# Side-chain replacements in a nanobody directed at a Glycomyces NUDIX protein

A helical aspartate, flanked by histidines and lying near a phenylalanine-rich strand, marked the site on the target, a NUDIX domain-containing protein from Glycomyces. All structures and binding outcomes described here came from computation, and none from experiment.

Target sequence: MSASEPPRPRTPSDPSAQAPADAAPTGPGTAPPRHPRFDRIAVTGTAACALITDPGGRVLLVKPVSRDEWGFVGGWVDRGETPHEGCAREIKEEIGLDLQVGALLVLDWIPGGRVVADPLTFYVFDGGVVEHPDSIHLRENEIEDFGFFPPDRARERSGEFNRERVGLALEARRTGRTVYQPHRR

Starting nanobody sequence: EVQLLESGGGEVQPGGSLRLSCAASGFTISNYYMSWYRQAPGKQREWVSVIRDDDSTFYAESVKGRFTISRDNAKNTLYLQMSSLRAEDTAVYYCVRLDVRDSDGEYRIYTYWGQGTLVTVKP

Residues are numbered sequentially along each chain, without an antibody scheme. In the starting model, binder Tyr33, Arg52 and Ile109 surrounded target Asp134, while CDR3 followed the target strand from Asp145 to Phe149. Each mutant was built from and compared with the working design, the best so far, and only mutants that improved on it were carried forward.

## CDR3 and CDR2 at the target strand and helix

The Y107F/I109T mutant was predicted to reduce binding sharply relative to the starting design. Binder Tyr107 had rested against target Pro133 and Phe148, and binder Ile109 against target Asp134 and Phe146. The replacements removed a hydroxyl and made a hydrophobic side chain smaller and polar, but no reliable pose emerged to show which mattered.

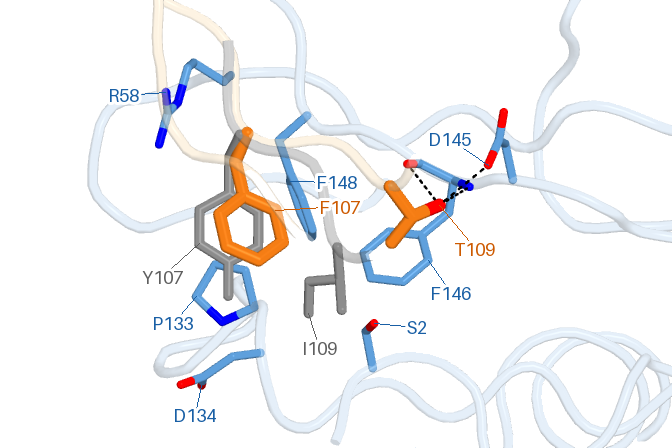
Y107F and I109T near target Pro133, Asp134, Phe146 and Phe148, with old side chains gray, new ones orange and target residues blue. Each close-up shows one of several predicted models, with close polar atoms joined by dashes; a bond that most other predictions lack is treated as absent in the text.

Taken as a pair, F58W and T111Y appeared to favor binding in the model, and both entered the working design. Binder Trp58 lay against target His132, as phenylalanine had. Binder position 111 traded a glancing contact with target Glu5 for equally light ones with Ile136 and Phe146. The larger ring may have suited these hydrophobic neighbors, although neither replacement was tested alone.

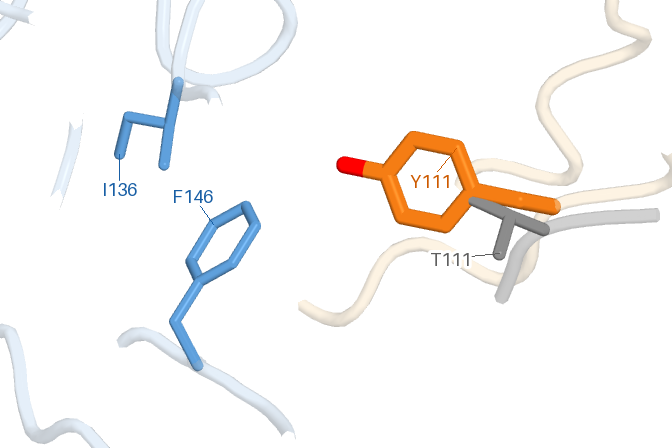
T111Y beside target Ile136 and Phe146.

What V50H with T57L produced was tighter predicted binding, and both were retained. Binder Val50 had only grazed target Asp134, whereas His50 pressed against it and formed a hydrogen bond. Binder position 57 made no lasting contact before or after, so a polar partner for the carboxylate was the likelier explanation.

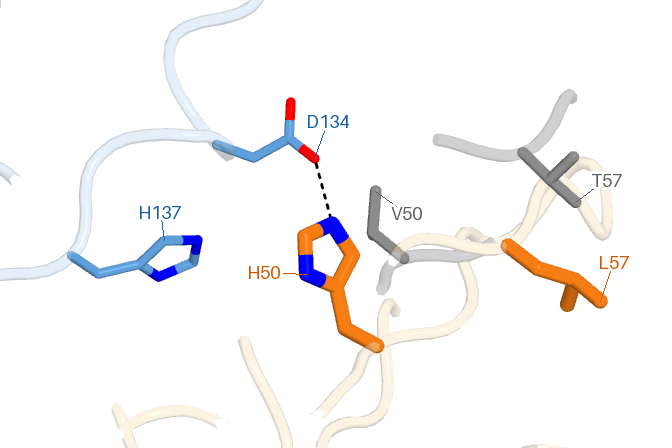
V50H and T57L, with target Asp134 and His137.

The Y107F/I109V mutant greatly reduced computed binding. Binder Phe107 kept the backbone hydrogen bond to target Phe148 and added contacts with Asp134 and Phe146, but the shorter binder Val109 no longer reached Asp134. The pose shifted, separating binder Tyr33 from that aspartate and breaking hydrogen bonds from binder Gln44 to target Glu140 and Asn141. These conservative replacements thus seemed to disturb how the whole nanobody sat.

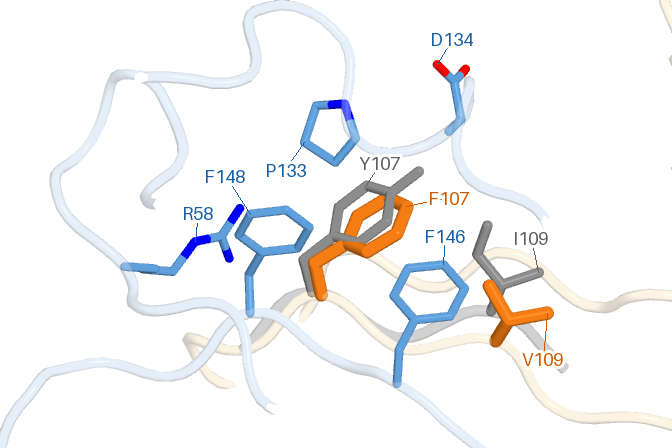
Y107F and I109V among target Pro133, Asp134, Phe146 and Phe148.

Taken together, E106V and R108T appeared strongly unfavorable to predicted binding. Binder Glu106 had formed salt bridges with target Arg153 and Arg157, and binder Arg108 with target Asp145, while both leaned on target Phe149. The mutant could not be placed with confidence, plausibly because short, neutral side chains offered neither the reach nor the charge.

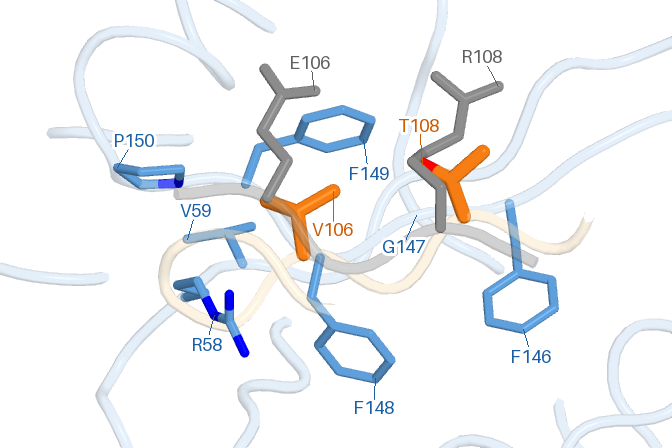
E106V and R108T laid onto the earlier pose, near target Arg58 and Phe146 through Pro150.

## CDR2 and the margins of the site

W58F with V100I produced tighter modelled binding, and this mutant became the working design. Binder Trp58 had by then only brushed target His132, and the restored phenylalanine had no stable contact. Neither valine nor isoleucine at binder position 100 engaged the target, so the contacts did not explain the gain.

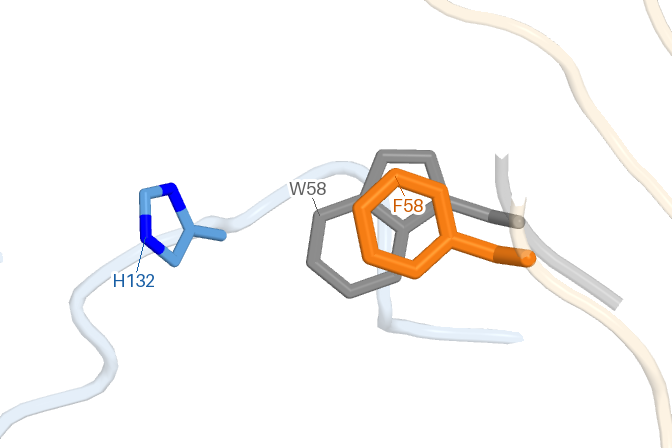
W58F near target His132.

What H50V/L57T did to predicted binding was reduce it steeply. Binder Val50 could not keep the histidine's hydrogen bond to target Asp134 and scarcely met that residue, while binder position 57 remained out of contact. A new contact between binder Gln44 and target Arg139 evidently did not compensate.

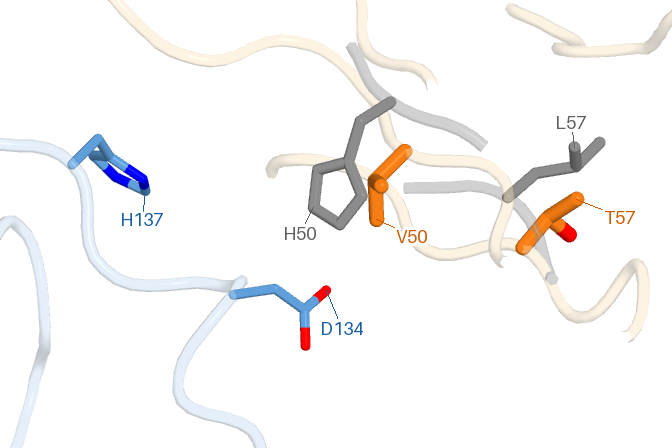
H50V and L57T, with target Asp134 and His137.

In combination, R52Y and D104W appeared to disfavor binding heavily in the calculation. Binder Arg52 had lain against target His132 and formed a salt bridge with Asp134, and binder Asp104 had made a backbone hydrogen bond to target Arg153. No dependable pose was found. Either the lost charges or the added aromatic bulk could have been responsible.

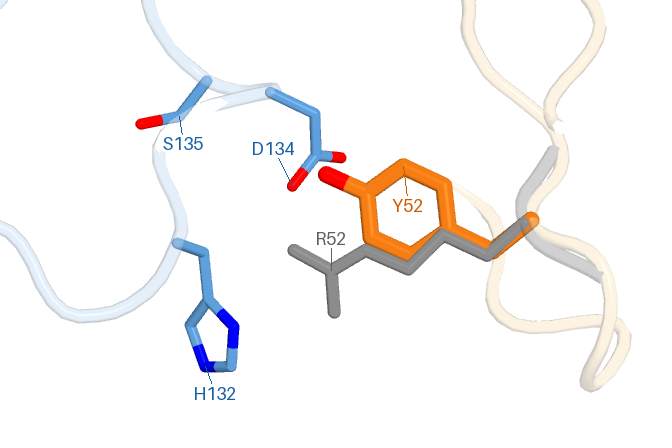
R52Y laid onto the earlier pose, beside target His132, Asp134 and Ser135.

The result of H50Q with D104Y was much weaker predicted binding. The replaced binder residues had hydrogen-bonded to target Asp134 and Arg153, respectively. Glutamine can also donate a hydrogen bond, but the pose was too uncertain to show whether it could stand in for histidine.

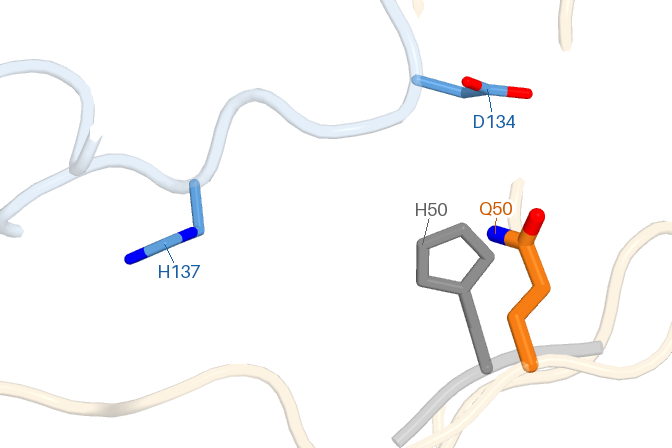
H50Q near target Asp134 and His137.

Relative to the working design, H50V/Y111T lowered computed binding markedly. Binder position 50 lost its hydrogen bond to target Asp134, and position 111 its faint contacts with target Ser2, Ile136 and Phe146. Binder Gln44 also parted from target Asn141, and binder Arg52 from target His132, suggesting a wider loosening.

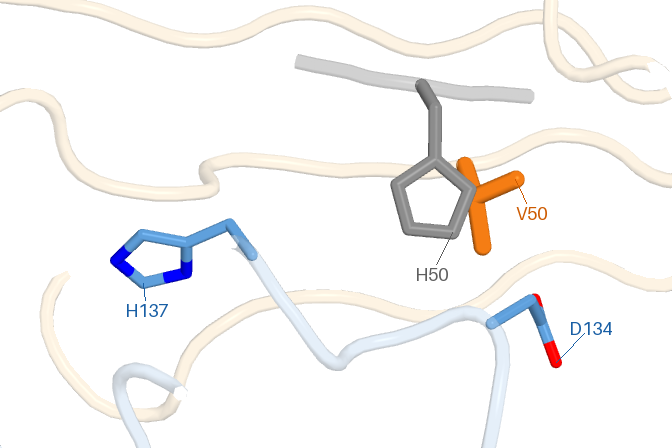
H50V beside target Asp134 and His137.

Taken jointly, H50V and F58Y appeared highly unfavorable to modelled binding. Binder Tyr58 merely skimmed target His132, and binder Val50 again lacked the bond to target Asp134. The same large loss with different accompanying replacements pointed to removal of the histidine as the shared cause.

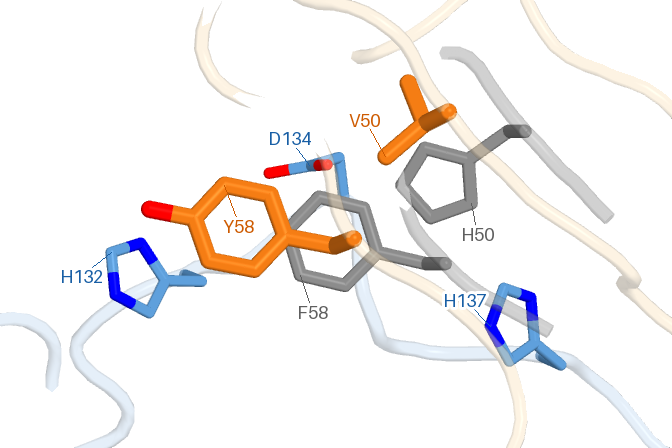
H50V and F58Y, with target His132, Asp134 and His137.

## CDR3 and its charged surroundings

What G105H with I109L yielded was far weaker predicted binding. Binder Leu109 preserved the contacts with target Asp134 and Phe146, but binder His105 lost the glycine's backbone hydrogen bond to target Arg58. Binder Asp104 and Glu106 both let go of target Arg153, although Glu106 gained a backbone bond to Arg58. A side chain at position 105 may have distorted this stretch of the loop.

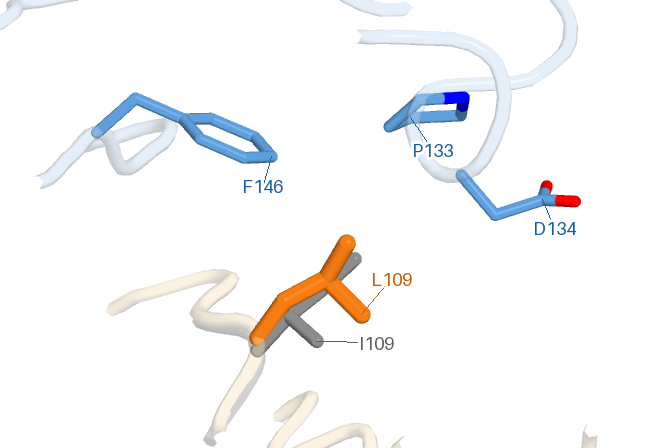
I109L against target Pro133, Asp134 and Phe146.

The Y107W/R108Q mutant cut expected binding severely. Binder Tyr107 had paired its backbone with target Phe148. Binder Arg108 had contacted target Trp70 and Phe149, bridged to Asp145 and hydrogen-bonded to the Phe146 backbone. Neutral glutamine would relieve the like charge near target Arg157 but forfeit the salt bridge. Without a credible pose, the cause remained uncertain.

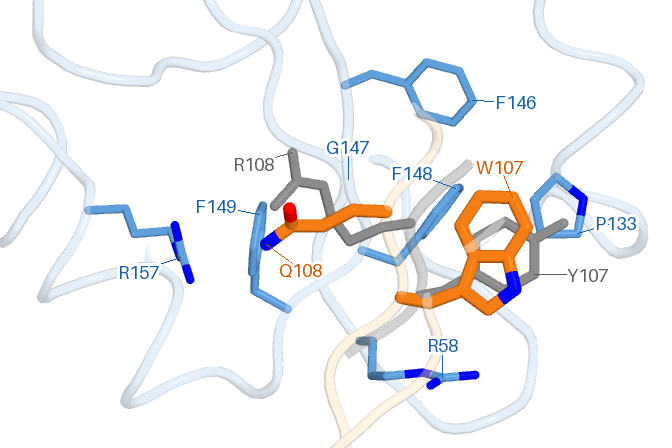
Y107W and R108Q near target Pro133, Phe146, Phe148, Phe149 and Arg157.

As a pair, H50V and Y111K appeared to disfavor binding greatly in the model. Binder Lys111 gained a salt bridge to target Glu140, but the pose moved and binder Arg45 lost its own bridge to that residue. The bond from binder His50 to target Asp134 also disappeared, though binder Tyr33 formed one. The new polar contacts seemed to be poor substitutes for the old.

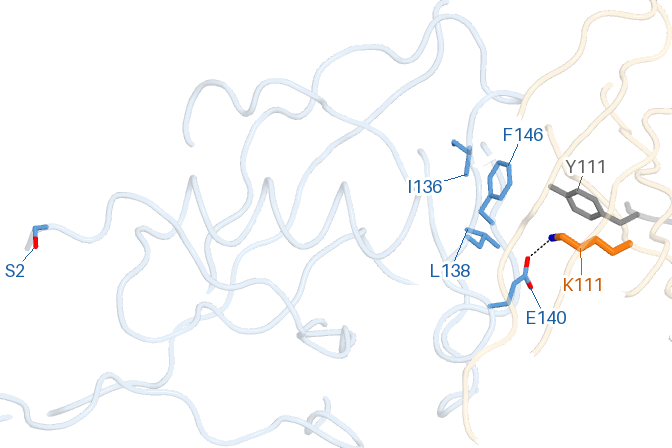
Y111K among target Ser2, Ile136, Glu140 and Phe146.

D102Y with G105N produced much weaker computed binding. Binder Asn105 kept the backbone bond to target Arg58, added further hydrogen bonding to it and met target Pro150. However, binder Tyr102 lost the aspartate's salt bridge to Arg58 and found no steady partner, and the shifted pose drew binder Gln44 away from target Asn141. Neutral contacts apparently did not make up for these losses.

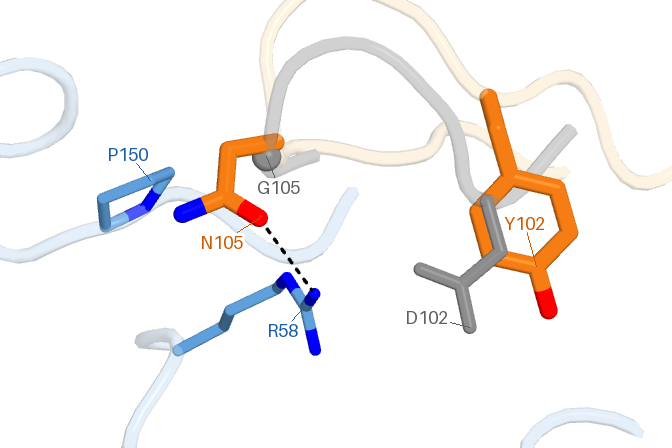
D102Y and G105N, with target Arg58 and Pro150.

What D104Y/Y107W did to predicted binding was reduce it, though less severely. Binder Trp107 retained the backbone pairing with target Phe148 and extended to Arg58 and Phe146, while binder Tyr104 lost the backbone bond to target Arg153. Because a pose survived with both replacements, H50Q and R108Q, their earlier partners, probably contributed to those mutants' lack of one.

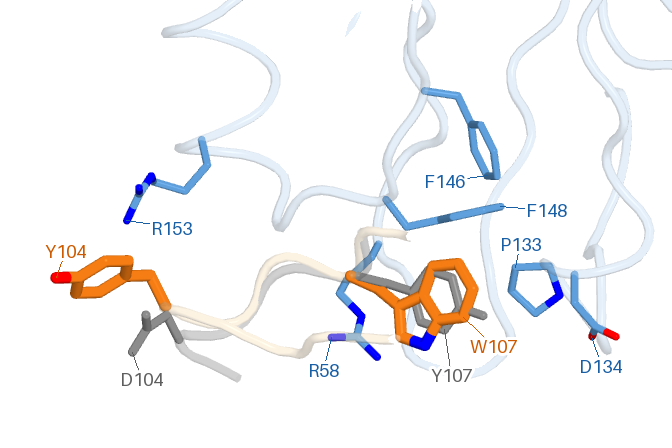
D104Y and Y107W near target Arg58, Phe146, Phe148 and Arg153.

Taken together, D104S and E106L appeared to impair modelled binding profoundly. They removed two acidic binder side chains near target Arg153, including the glutamate that bridged to both Arg153 and Arg157. No trustworthy pose remained, consistent with a need for negative charge opposite this basic helix.

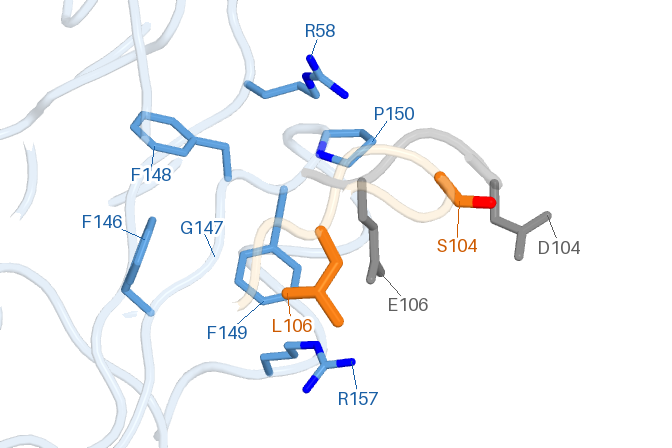
D104S and E106L near target Arg58, Phe149, Pro150 and Arg157.

## The whole interface

The best design carried V50H, T57L, V100I and T111Y, with position 58 returned to phenylalanine. It had a confidently modelled interface and was predicted to bind far better than the starting nanobody.

Final sequence: EVQLLESGGGEVQPGGSLRLSCAASGFTISNYYMSWYRQAPGKQREWVSHIRDDDSLFYAESVKGRFTISRDNAKNTLYLQMSSLRAEDTAVYYCVRLDIRDSDGEYRIYYYWGQGTLVTVKP

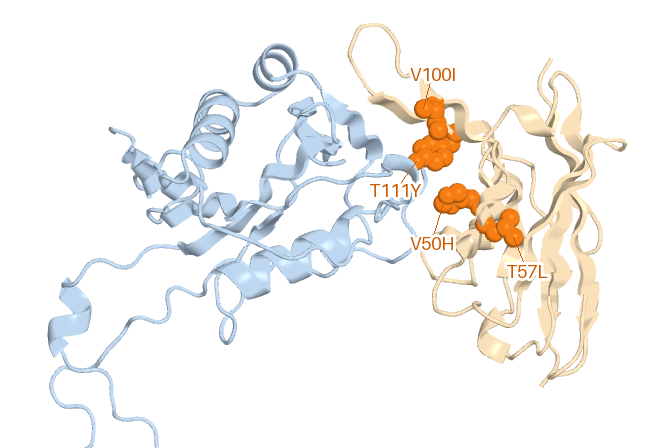
The final complex, with the target pale blue, the binder pale orange and side chains that differ from the start as orange spheres.

The predictions favored a binder that enclosed target Asp134 with a hydrogen-bonding histidine at position 50, a positive arginine at 52, and Tyr33 and Ile109 alongside. Along the target strand they favored binder Tyr107, paired by its backbone to target Phe148, and binder Arg108, reaching target Asp145. The target arginines were best matched by acidic binder residues at 102, 104 and 106, with glycine at 105. Framework Gln44, Arg45 and Trp47 held the target loop from His137 to Asn141 but were never varied. Binder Leu57, Ile100 and Tyr111 accompanied gains while making little or no contact.

Since replacements always came in pairs, these individual preferences remained inferences. The predictions argued against valine at binder position 50, neutralizing the salt-bridging residues, shortening Ile109, or adding bulk at 104 and 105, even where the mutant gained new contacts.